# A helical minibinder against a DUF2190 family protein

## The starting design and how it sits

The target is a DUF2190 family protein from Chloroflexota, possibly one domain of it, and the binder has 90 residues.

Target sequence: MIPSFLLAKLYVKGSLKNTDSGFEFSLKNIIDSTMLIGIGPITAGAMNYEGESVALITADRTVNGPELSRNNPVPVRMGVPLKVAVAGDQLAAGAQKITVTATTSDIGKIKFDISDSVA

Starting design: NMSIEEKKKLQLEFYKALIEYMKELEKALEKKKKKKEKGELDEEVRKFGQGVVNFAEYILKVMKKYFPKDLKEVKELRELIKRFKELLEN

This is the structural model for those sequences.
């Protein structure tokens, strides 16, 4: 099991914010280039969002969670931000803890918490 | 976009954080093992430790891609992995 505090270092501080259709945050891969093959669930408070509600946004494309697989991965290059957009309820203002679950080709399933404030 | 030097700096900071975490975890596991009558770690604790070893081995492989083999942190992580594997054996 990978310690959550180490993976939390991937979170781009200050990037958690509400959008018109939910909320979003950014991750920056500082480990090694890999492929994302799955995303979700993502938990915010009592709300649980399965992959159907999640999109990955890169400079090149937007990929919805159900489209991810070993045969249709999203490359996650080292040093390049990845935006994670969740379609759902907007977050309440103040301190928020988001639990992120993803699957990578190199490590497999990873799960970690990020914490930040929403204005 | 980040320069090569900026990427390497952040990678090194990440490696140092992993190394320090493993050193603290090693101390905790040694203490738990000494408290056991048979000197054996619980299965749940061993599985957690094995997960840390697996990740550390992956990170060591990554380090060898980007940094010289004789880098201090490469040597430290290699030795830590070796000690962890021995510690996790009952």
């Amino acid at each position: 099991m990978i310690p959550s505090f180490l993976l939390a270092k991937l979170y781009v501080k200050g990037s958690l914010k509400n959008t018109d259709s939910g909320f979003e945050f950014s991750l920056k891969n500082i480990i090694d280039s890999t492929m994302l093959i799955g995303i979700g669930p993502i938990t915010a408070g009592a709300m649980n969002y399965e992959g159907e509600s999640v999109a990955l946004i890169t400079a090149d494309r937007t990929v919805n969670g159900p489209e991810l697989s070993r045969n249709n991965p999203v490359p996650v290059r080292m040093g390049v931000p990845l935006k994670v957009a969740v379609a759902g309820d907007q977050l309440a203002a103040g301190a928020q803890k988001i639990t992120v679950t993803a699957t990578t080709s190199d490590i497999g399933k990873i799960k970690f918490d990020i914490s930040d404030s929403v204005a | 976009n980040m320069s090569i030097e900026e990427k390497k700096k952040l990678q090194l900071e990440f490696y140092k954080a992993l190394i320090e975490y493993m050193k603290e975890l090693e101390k905790a596991l040694e203490k738990k093992k000494k408290k056991k009558e048979k000197g054996e770690l619980d299965e749940e604790v061993r599985k957690f430790g094995q997960g840390v070893v697996n990740f550390a081995e992956y990170i060591l492989k990554v380090m060898k891609k980007y940094f010289p083999k004789d880098l201090k942190e490469v040597k430290e992580l290699r030795e830590l992995i070796k000690r962890f594997k021995e510690l996790l054996e009952n």

All structures here are models, and every effect on binding is an estimate that no experiment has tested.

The binder presents two helices to the target. On helix 1, Phe14 lies against target Leu6, Lys9, Ile30 and Ile31, while Leu18 and Tyr21 cover a helical segment near the target's N terminus. Binder Met2, Lys7, Leu10 and Gln11 meet the target loops carrying Lys28, Ile30 and Met78.

On helix 2, Phe48, Phe55 and Tyr58 span a patch formed by target Met1, Ile2, Asp106 and Ile107. Binder Val62, Lys65 and Tyr66 gather around target Asp32. Each variant is built on the template, the best design at that point, and compared with it.

## Helix 1 and its nonpolar partners

Y21M is predicted to impair binding. Binder Tyr21 rests against target Pro3 and Phe5. Methionine keeps both neighbors and adds Leu6, although binder Phe48 loses target Met1. A rigid aromatic ring may suit the proline and phenylalanine better than a flexible chain does. Tyr21 stays.

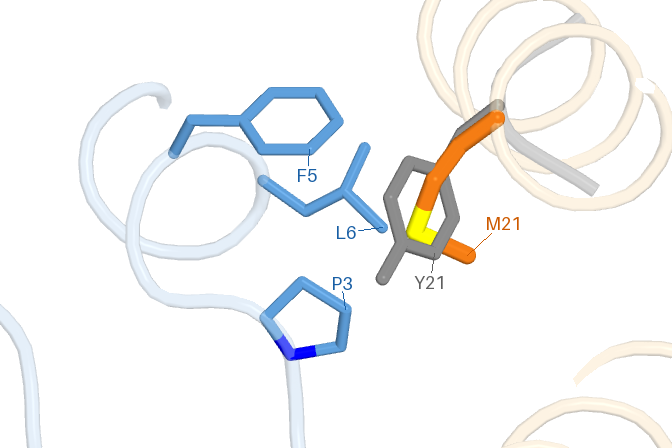
Y21M beside target Pro3, Phe5 and Leu6, with the old side chain gray, the new one orange and target residues blue, as in all close-ups. Only one of the repeated predictions is pictured each time, with dashes for its possible hydrogen bonds; the text goes by what most predictions agree on, which may be fewer bonds.

K7L is predicted to boost binding. Lys7, on helix 1, contacts only target Met78, whereas leucine reaches Ile30 as well; binder Gln11 meanwhile loses Met78. Both target side chains are nonpolar, so an uncharged neighbor plausibly suits them better than lysine. Leu7 enters the template.

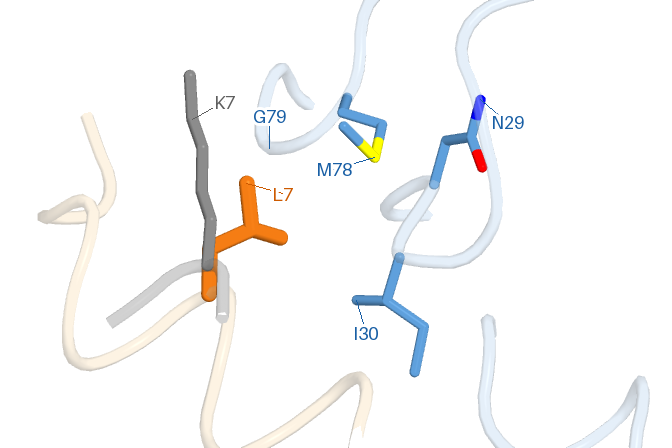
K7L with target Asn29, Ile30, Met78 and Gly79.

## Around target Asp32 and Met78

With V62A, predicted binding is stronger. Valine and alanine at this helix 2 position both touch target Asp32, so the visible gains lie elsewhere. Binder Tyr58 now reaches target Ile31 and hydrogen-bonds to Asp106, and Gln11 recovers Met78. The smaller side chain may let the helix settle more snugly. Ala62 is carried forward.

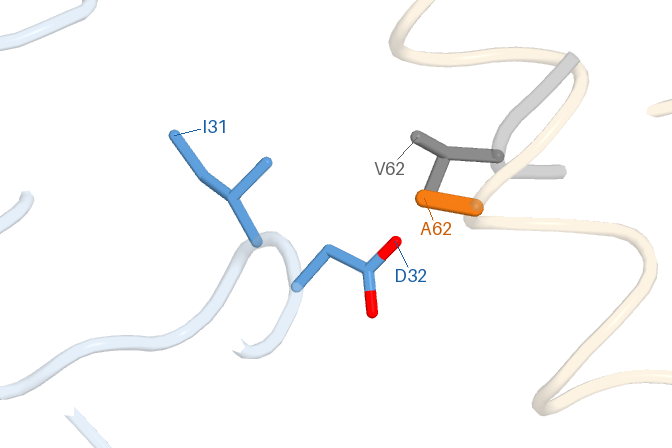
V62A next to target Ile31 and Asp32.

K65F is inferior by the score. Binder Lys65 lies along target Asp32 and forms a salt bridge with it, while phenylalanine finds no lasting partner. Binder Gln11 gains a hydrogen bond to the backbone of target Ile30, but Tyr58 loses its bond to Asp106. The likely cost is removing a positive charge from beside a carboxylate, and Lys65 remains.

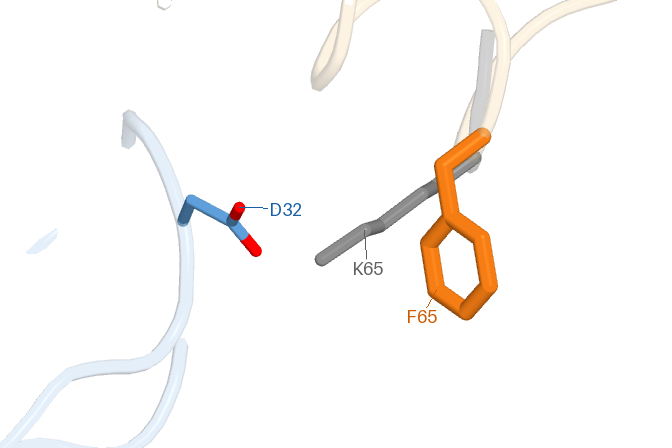
K65F near target Asp32.

L7T leaves predicted binding about the same. In the current template, binder Leu7 contacts target Ile30, Met78 and Gly79. Threonine only grazes the last two, while binder Met2 gains a backbone hydrogen bond with Gly79. That bond may offset the lost packing, or the earlier gain may owe more to removing lysine than to adding leucine. The template keeps Leu7.

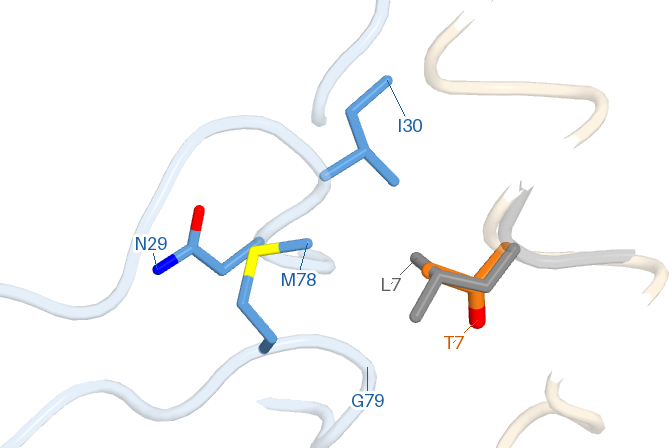
L7T with target Asn29, Ile30, Met78 and Gly79.

Together, N1L, A62Q and K65H are predicted to diminish binding sharply. At the binder's N terminus, leucine settles against target Val80, which Asn1 only brushes. Gln62 adds a hydrogen bond to target Asp32, but His65 drops out of the interface and the salt bridge goes with it. The Tyr58–Ile31 and Gln11–Met78 contacts that arrived with Ala62 also disappear. Crowding and charge loss may both contribute, and none of these replacements is kept.

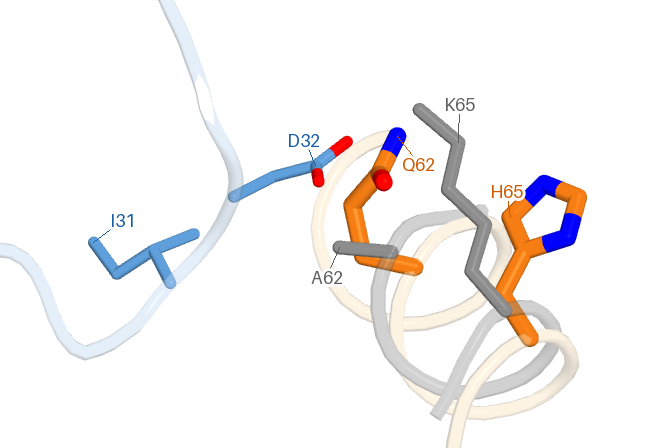
A62Q and K65H beside target Ile31 and Asp32.

## A binder loop away from the target

E37K makes no appreciable difference to the score. Neither glutamate nor lysine at this binder loop position keeps contact with the target, which probably explains why a full charge reversal is tolerated. Glu37 stays.

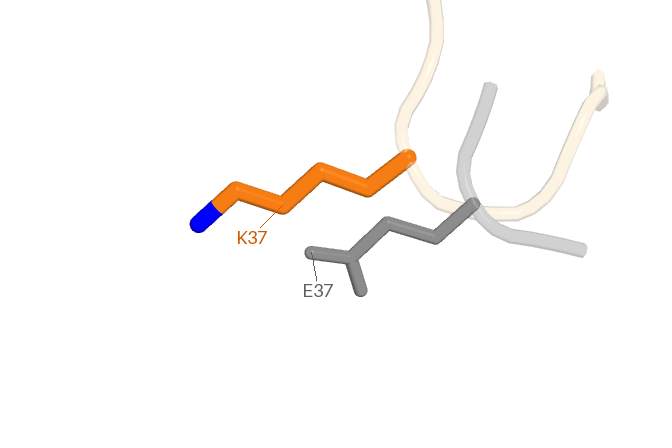
E37K, with no target residue near enough to be drawn.

## Helix 2 and the neighboring contacts

Predicted binding is much weaker with N1T, A62L and K65N. Binder Thr1, like asparagine, only skims target Gly79, Val80 and Pro81. Leu62 reaches target Ile31 as well as Asp32, but binder Tyr58 loses Ile31, and both Leu7 and Gln11 lose Met78. Asn65 does not hold on to Asp32. Again a larger residue 62 comes with a lost salt bridge, so their effects cannot be separated. The template is unchanged.

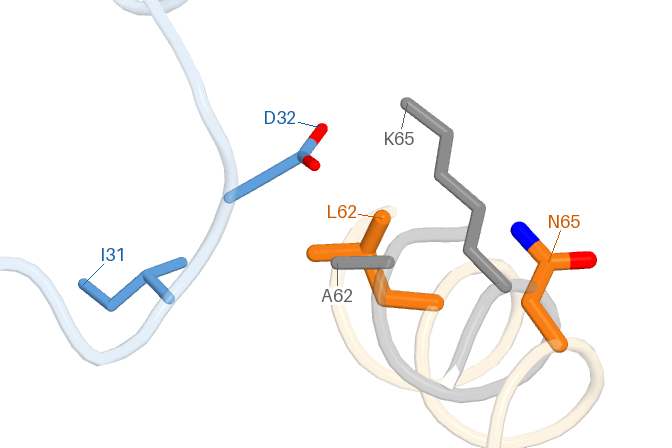
A62L and K65N beside target Ile31 and Asp32.

F55L is predicted to impair binding severely. The binder's Phe55 ring bridges target Ile2 and Ile107, which are distant in sequence but share a nonpolar patch. Leucine retains only Ile2, and nearby Tyr58 loses its hydrogen bond to target Asp106. Hydrophobicity alone appears insufficient here, since the side chain also needs the reach to cover both isoleucines. Phe55 is retained.

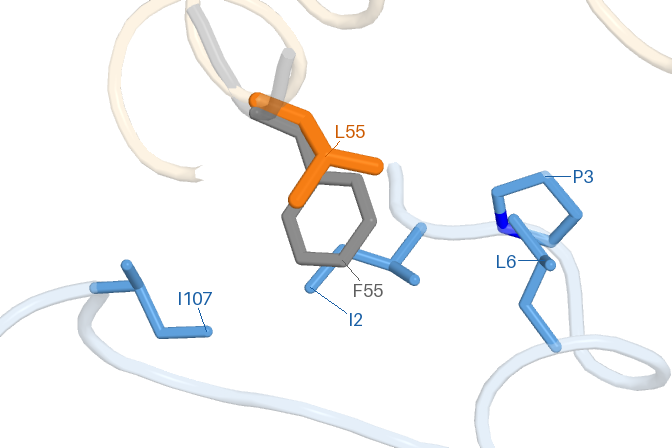
F55L among target Ile2, Pro3, Leu6 and Ile107.

The variant carrying N1H, L7N and Y66F is far inferior by the score. Binder His1 has no persistent contact, and Asn7 reduces leucine's packing to a glancing touch on target Met78. On helix 2, Phe66 keeps Met78 but lacks the hydroxyl of Tyr66, and both the hydrogen bond and the packing with target Asp32 vanish. With several parts of the interface thinned at once, no single replacement can be blamed. All three are discarded.

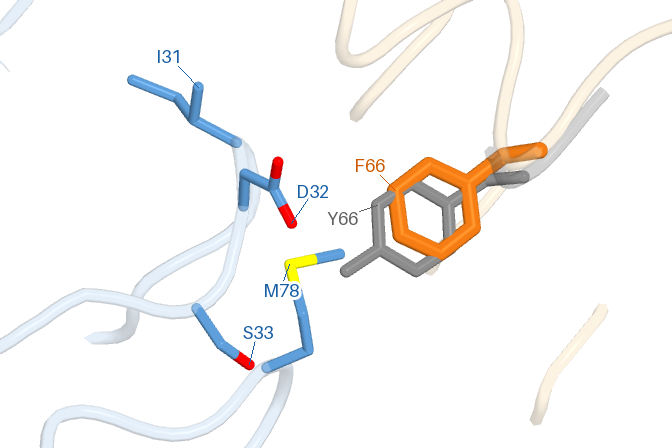
Y66F with target Ile31, Asp32, Ser33 and Met78.

## The target's Lys28–Ile31 loop and N terminus

L10V is predicted to diminish binding. Leu10, on helix 1, touches target Lys28 and Ile30, but the shorter valine reaches only Ile30. Binder Gln11 trades its Met78 contact for a hydrogen bond to the Ile30 backbone. Reaching Lys28 seems useful, although valine's lower preference for helices could also matter. The template retains leucine.

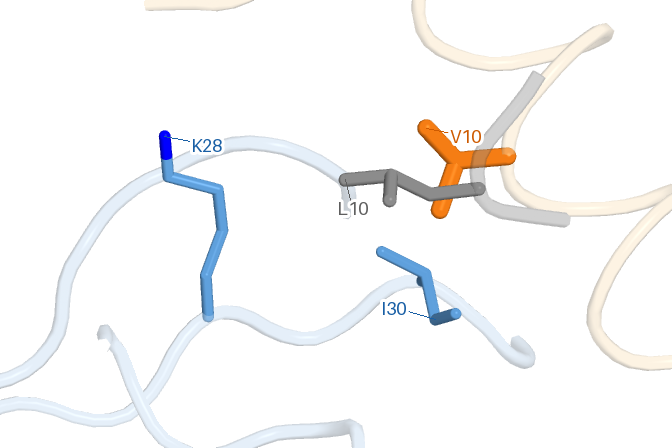
L10V facing target Lys28 and Ile30.

Combining L10M, F48Y and F55N gives weaker predicted binding. Binder Met10 preserves both of leucine's contacts, whereas Tyr48 lets go of target Met1. Asn55 touches Met1 and Ile2 but misses Ile107, and binder Tyr58 loses Ile31 and its bond to Asp106. The losses around position 55 resemble those of F55L, though the contacts do not explain why this penalty is milder. The variant is set aside.

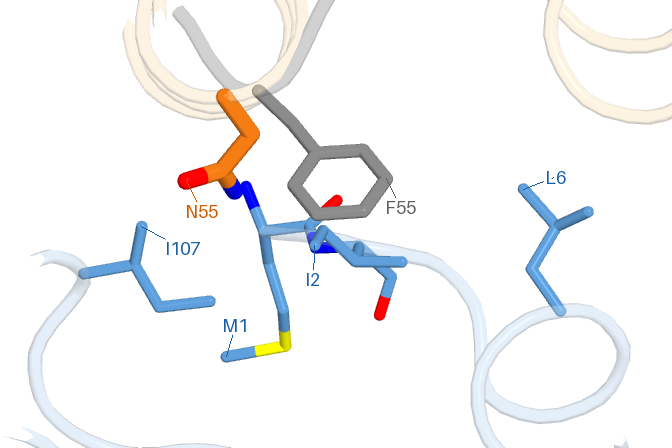
F55N with target Met1, Ile2, Leu6 and Ile107.

Q11W is predicted to impair binding drastically. Binder Gln11 sits against target Ile30 and Met78, and with tryptophan the model yields no reliable placement of the binder, so new contacts cannot be assessed. The bulky indole may simply not fit between these two loops. Gln11 stays.

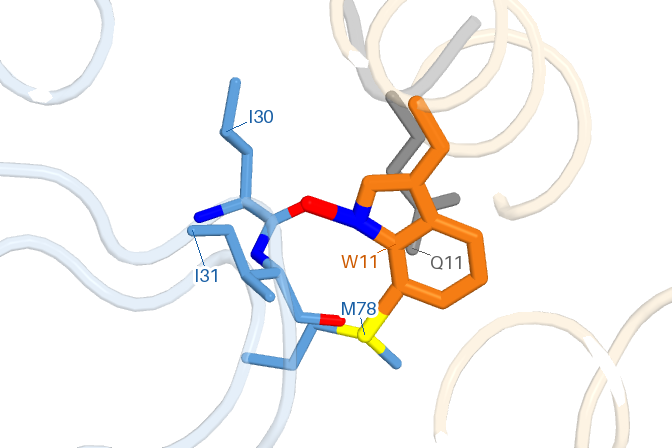
Q11W near target Ile30, Ile31 and Met78.

## Contacts across both helices

L10E, V52K and Y66K together leave the score essentially level. Binder Glu10 keeps target Ile30 and forms a salt bridge with Lys28. Where Val52 only brushes target Met1, lysine hydrogen-bonds to its backbone and contacts Pro3. Binder Met2 gains Ile30 and a backbone hydrogen bond with Gly79.

In the other direction, Lys66 gives up tyrosine's hold on target Asp32 and scarcely reaches Met78. Binder Leu7 and Gln11 also lose Met78, and Phe48 loses Met1. Gains and losses may be cancelling, and the template stays as it is.

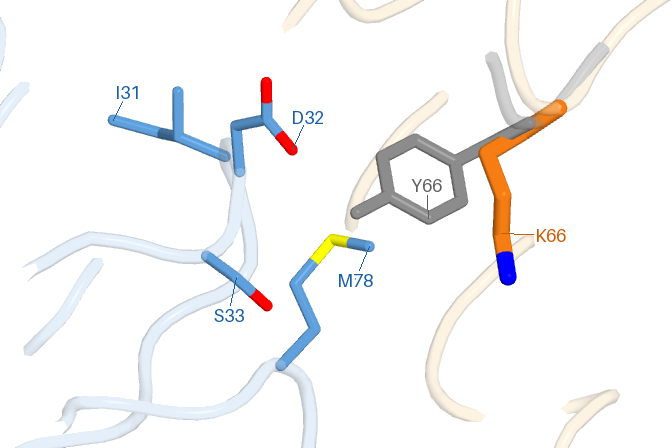
Y66K with target Ile31, Asp32, Ser33 and Met78.

The set L10I, G51A and Y58F is predicted to diminish binding greatly. Binder Ile10, like valine, keeps target Ile30 but misses Lys28. Ala51 remains as marginal to target Met1 as glycine is. Phe58 preserves the tyrosine ring's contacts with target Ile31, Asp106 and Ile107 and adds Asp32, but it cannot hydrogen-bond to Asp106. Binder Ile59 picks up Ile31, while Gln11 loses Met78. The missing hydroxyl and the lost Lys28 contact are both plausible costs, and none of the three is adopted.

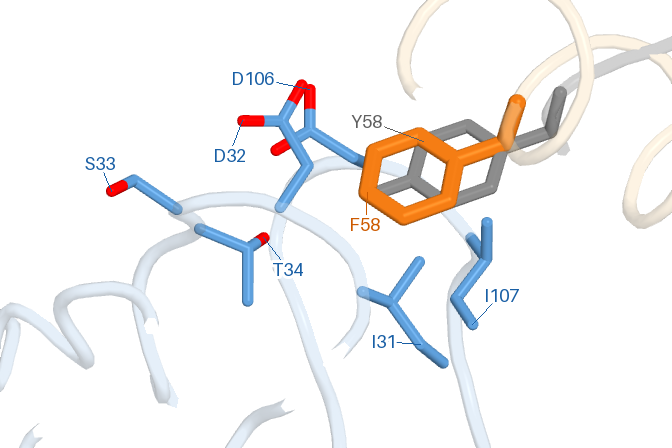
Y58F with target Ile31, Asp32, Ser33, Thr34, Asp106 and Ile107.

L10E, E13D and F48M together are predicted to improve binding. Binder Glu10 again replaces leucine's nonpolar contact with target Lys28 by a salt bridge, while staying against Ile30. Binder Met2 again gains Ile30 and the backbone bond to Gly79. Position 13 has no lasting target contact as either glutamate or aspartate, and Met48 meets target Met1 more lightly than phenylalanine does.

This time Tyr66 is still present and the Met78 contacts survive. The new charge pair is an attractive explanation, but no variant tests L10E alone. All three replacements join the template.

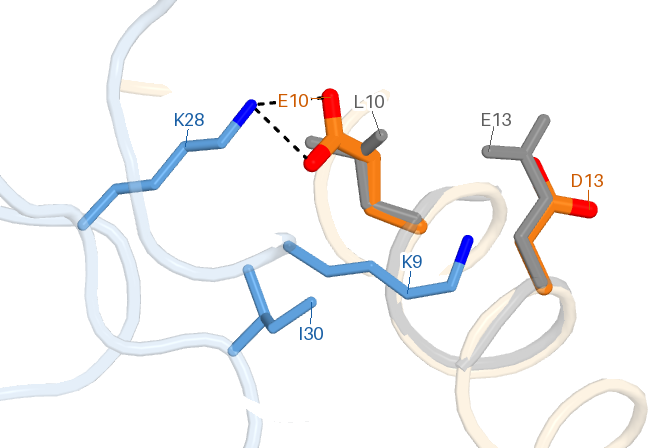
L10E and E13D with target Lys9, Lys28 and Ile30.

## The resulting complex

The best design overall carries K7L, L10E, E13D, F48M and V62A. Its predicted binding is much stronger than that of the starting design, and its interface is modeled with confidence.

Final design: NMSIEELKKEQLDFYKALIEYMKELEKALEKKKKKKEKGELDEEVRKMGQGVVNFAEYILKAMKKYFPKDLKEVKELRELIKRFKELLEN

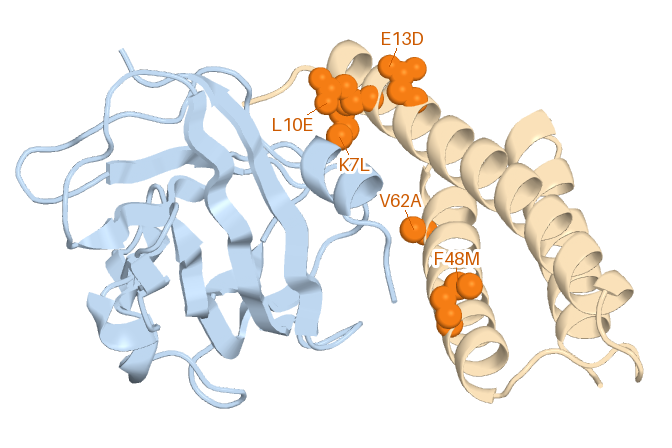
The whole final complex, with the target pale blue, the binder pale orange and side chains that differ from the start shown as orange spheres.

## What this target wants from a binder

The predictions favor a nonpolar center with well-placed polar partners around it. Binder Phe14 and Leu18 cover target Leu6 and its surroundings, though neither is varied here. Aromatic rings are preferred at position 21, against target Pro3 and Phe5, and especially at 55, across Ile2 and Ile107. Near target Ile30 and Met78, position 7 does well with leucine or threonine, and position 11 with glutamine.

Around the target's charges, the models favor Lys65 for the salt bridge to Asp32, with a small alanine at 62. Position 10 appears to need enough reach for Lys28, and glutamate supplies a matching charge in the best design. Tyr58 and Tyr66 combine ring packing with hydrogen bonds to Asp106 and Asp32, respectively. The evidence for Glu10 and these two tyrosines comes from combined replacements, and one variant loses Tyr66 at no net cost.

The predictions argue against tryptophan at 11, short or β-branched residues at 10, smaller side chains at 55, and larger ones at 62, particularly alongside the loss of Lys65. An added contact is no guarantee of stronger predicted binding, because it often arrives as neighboring contacts are lost.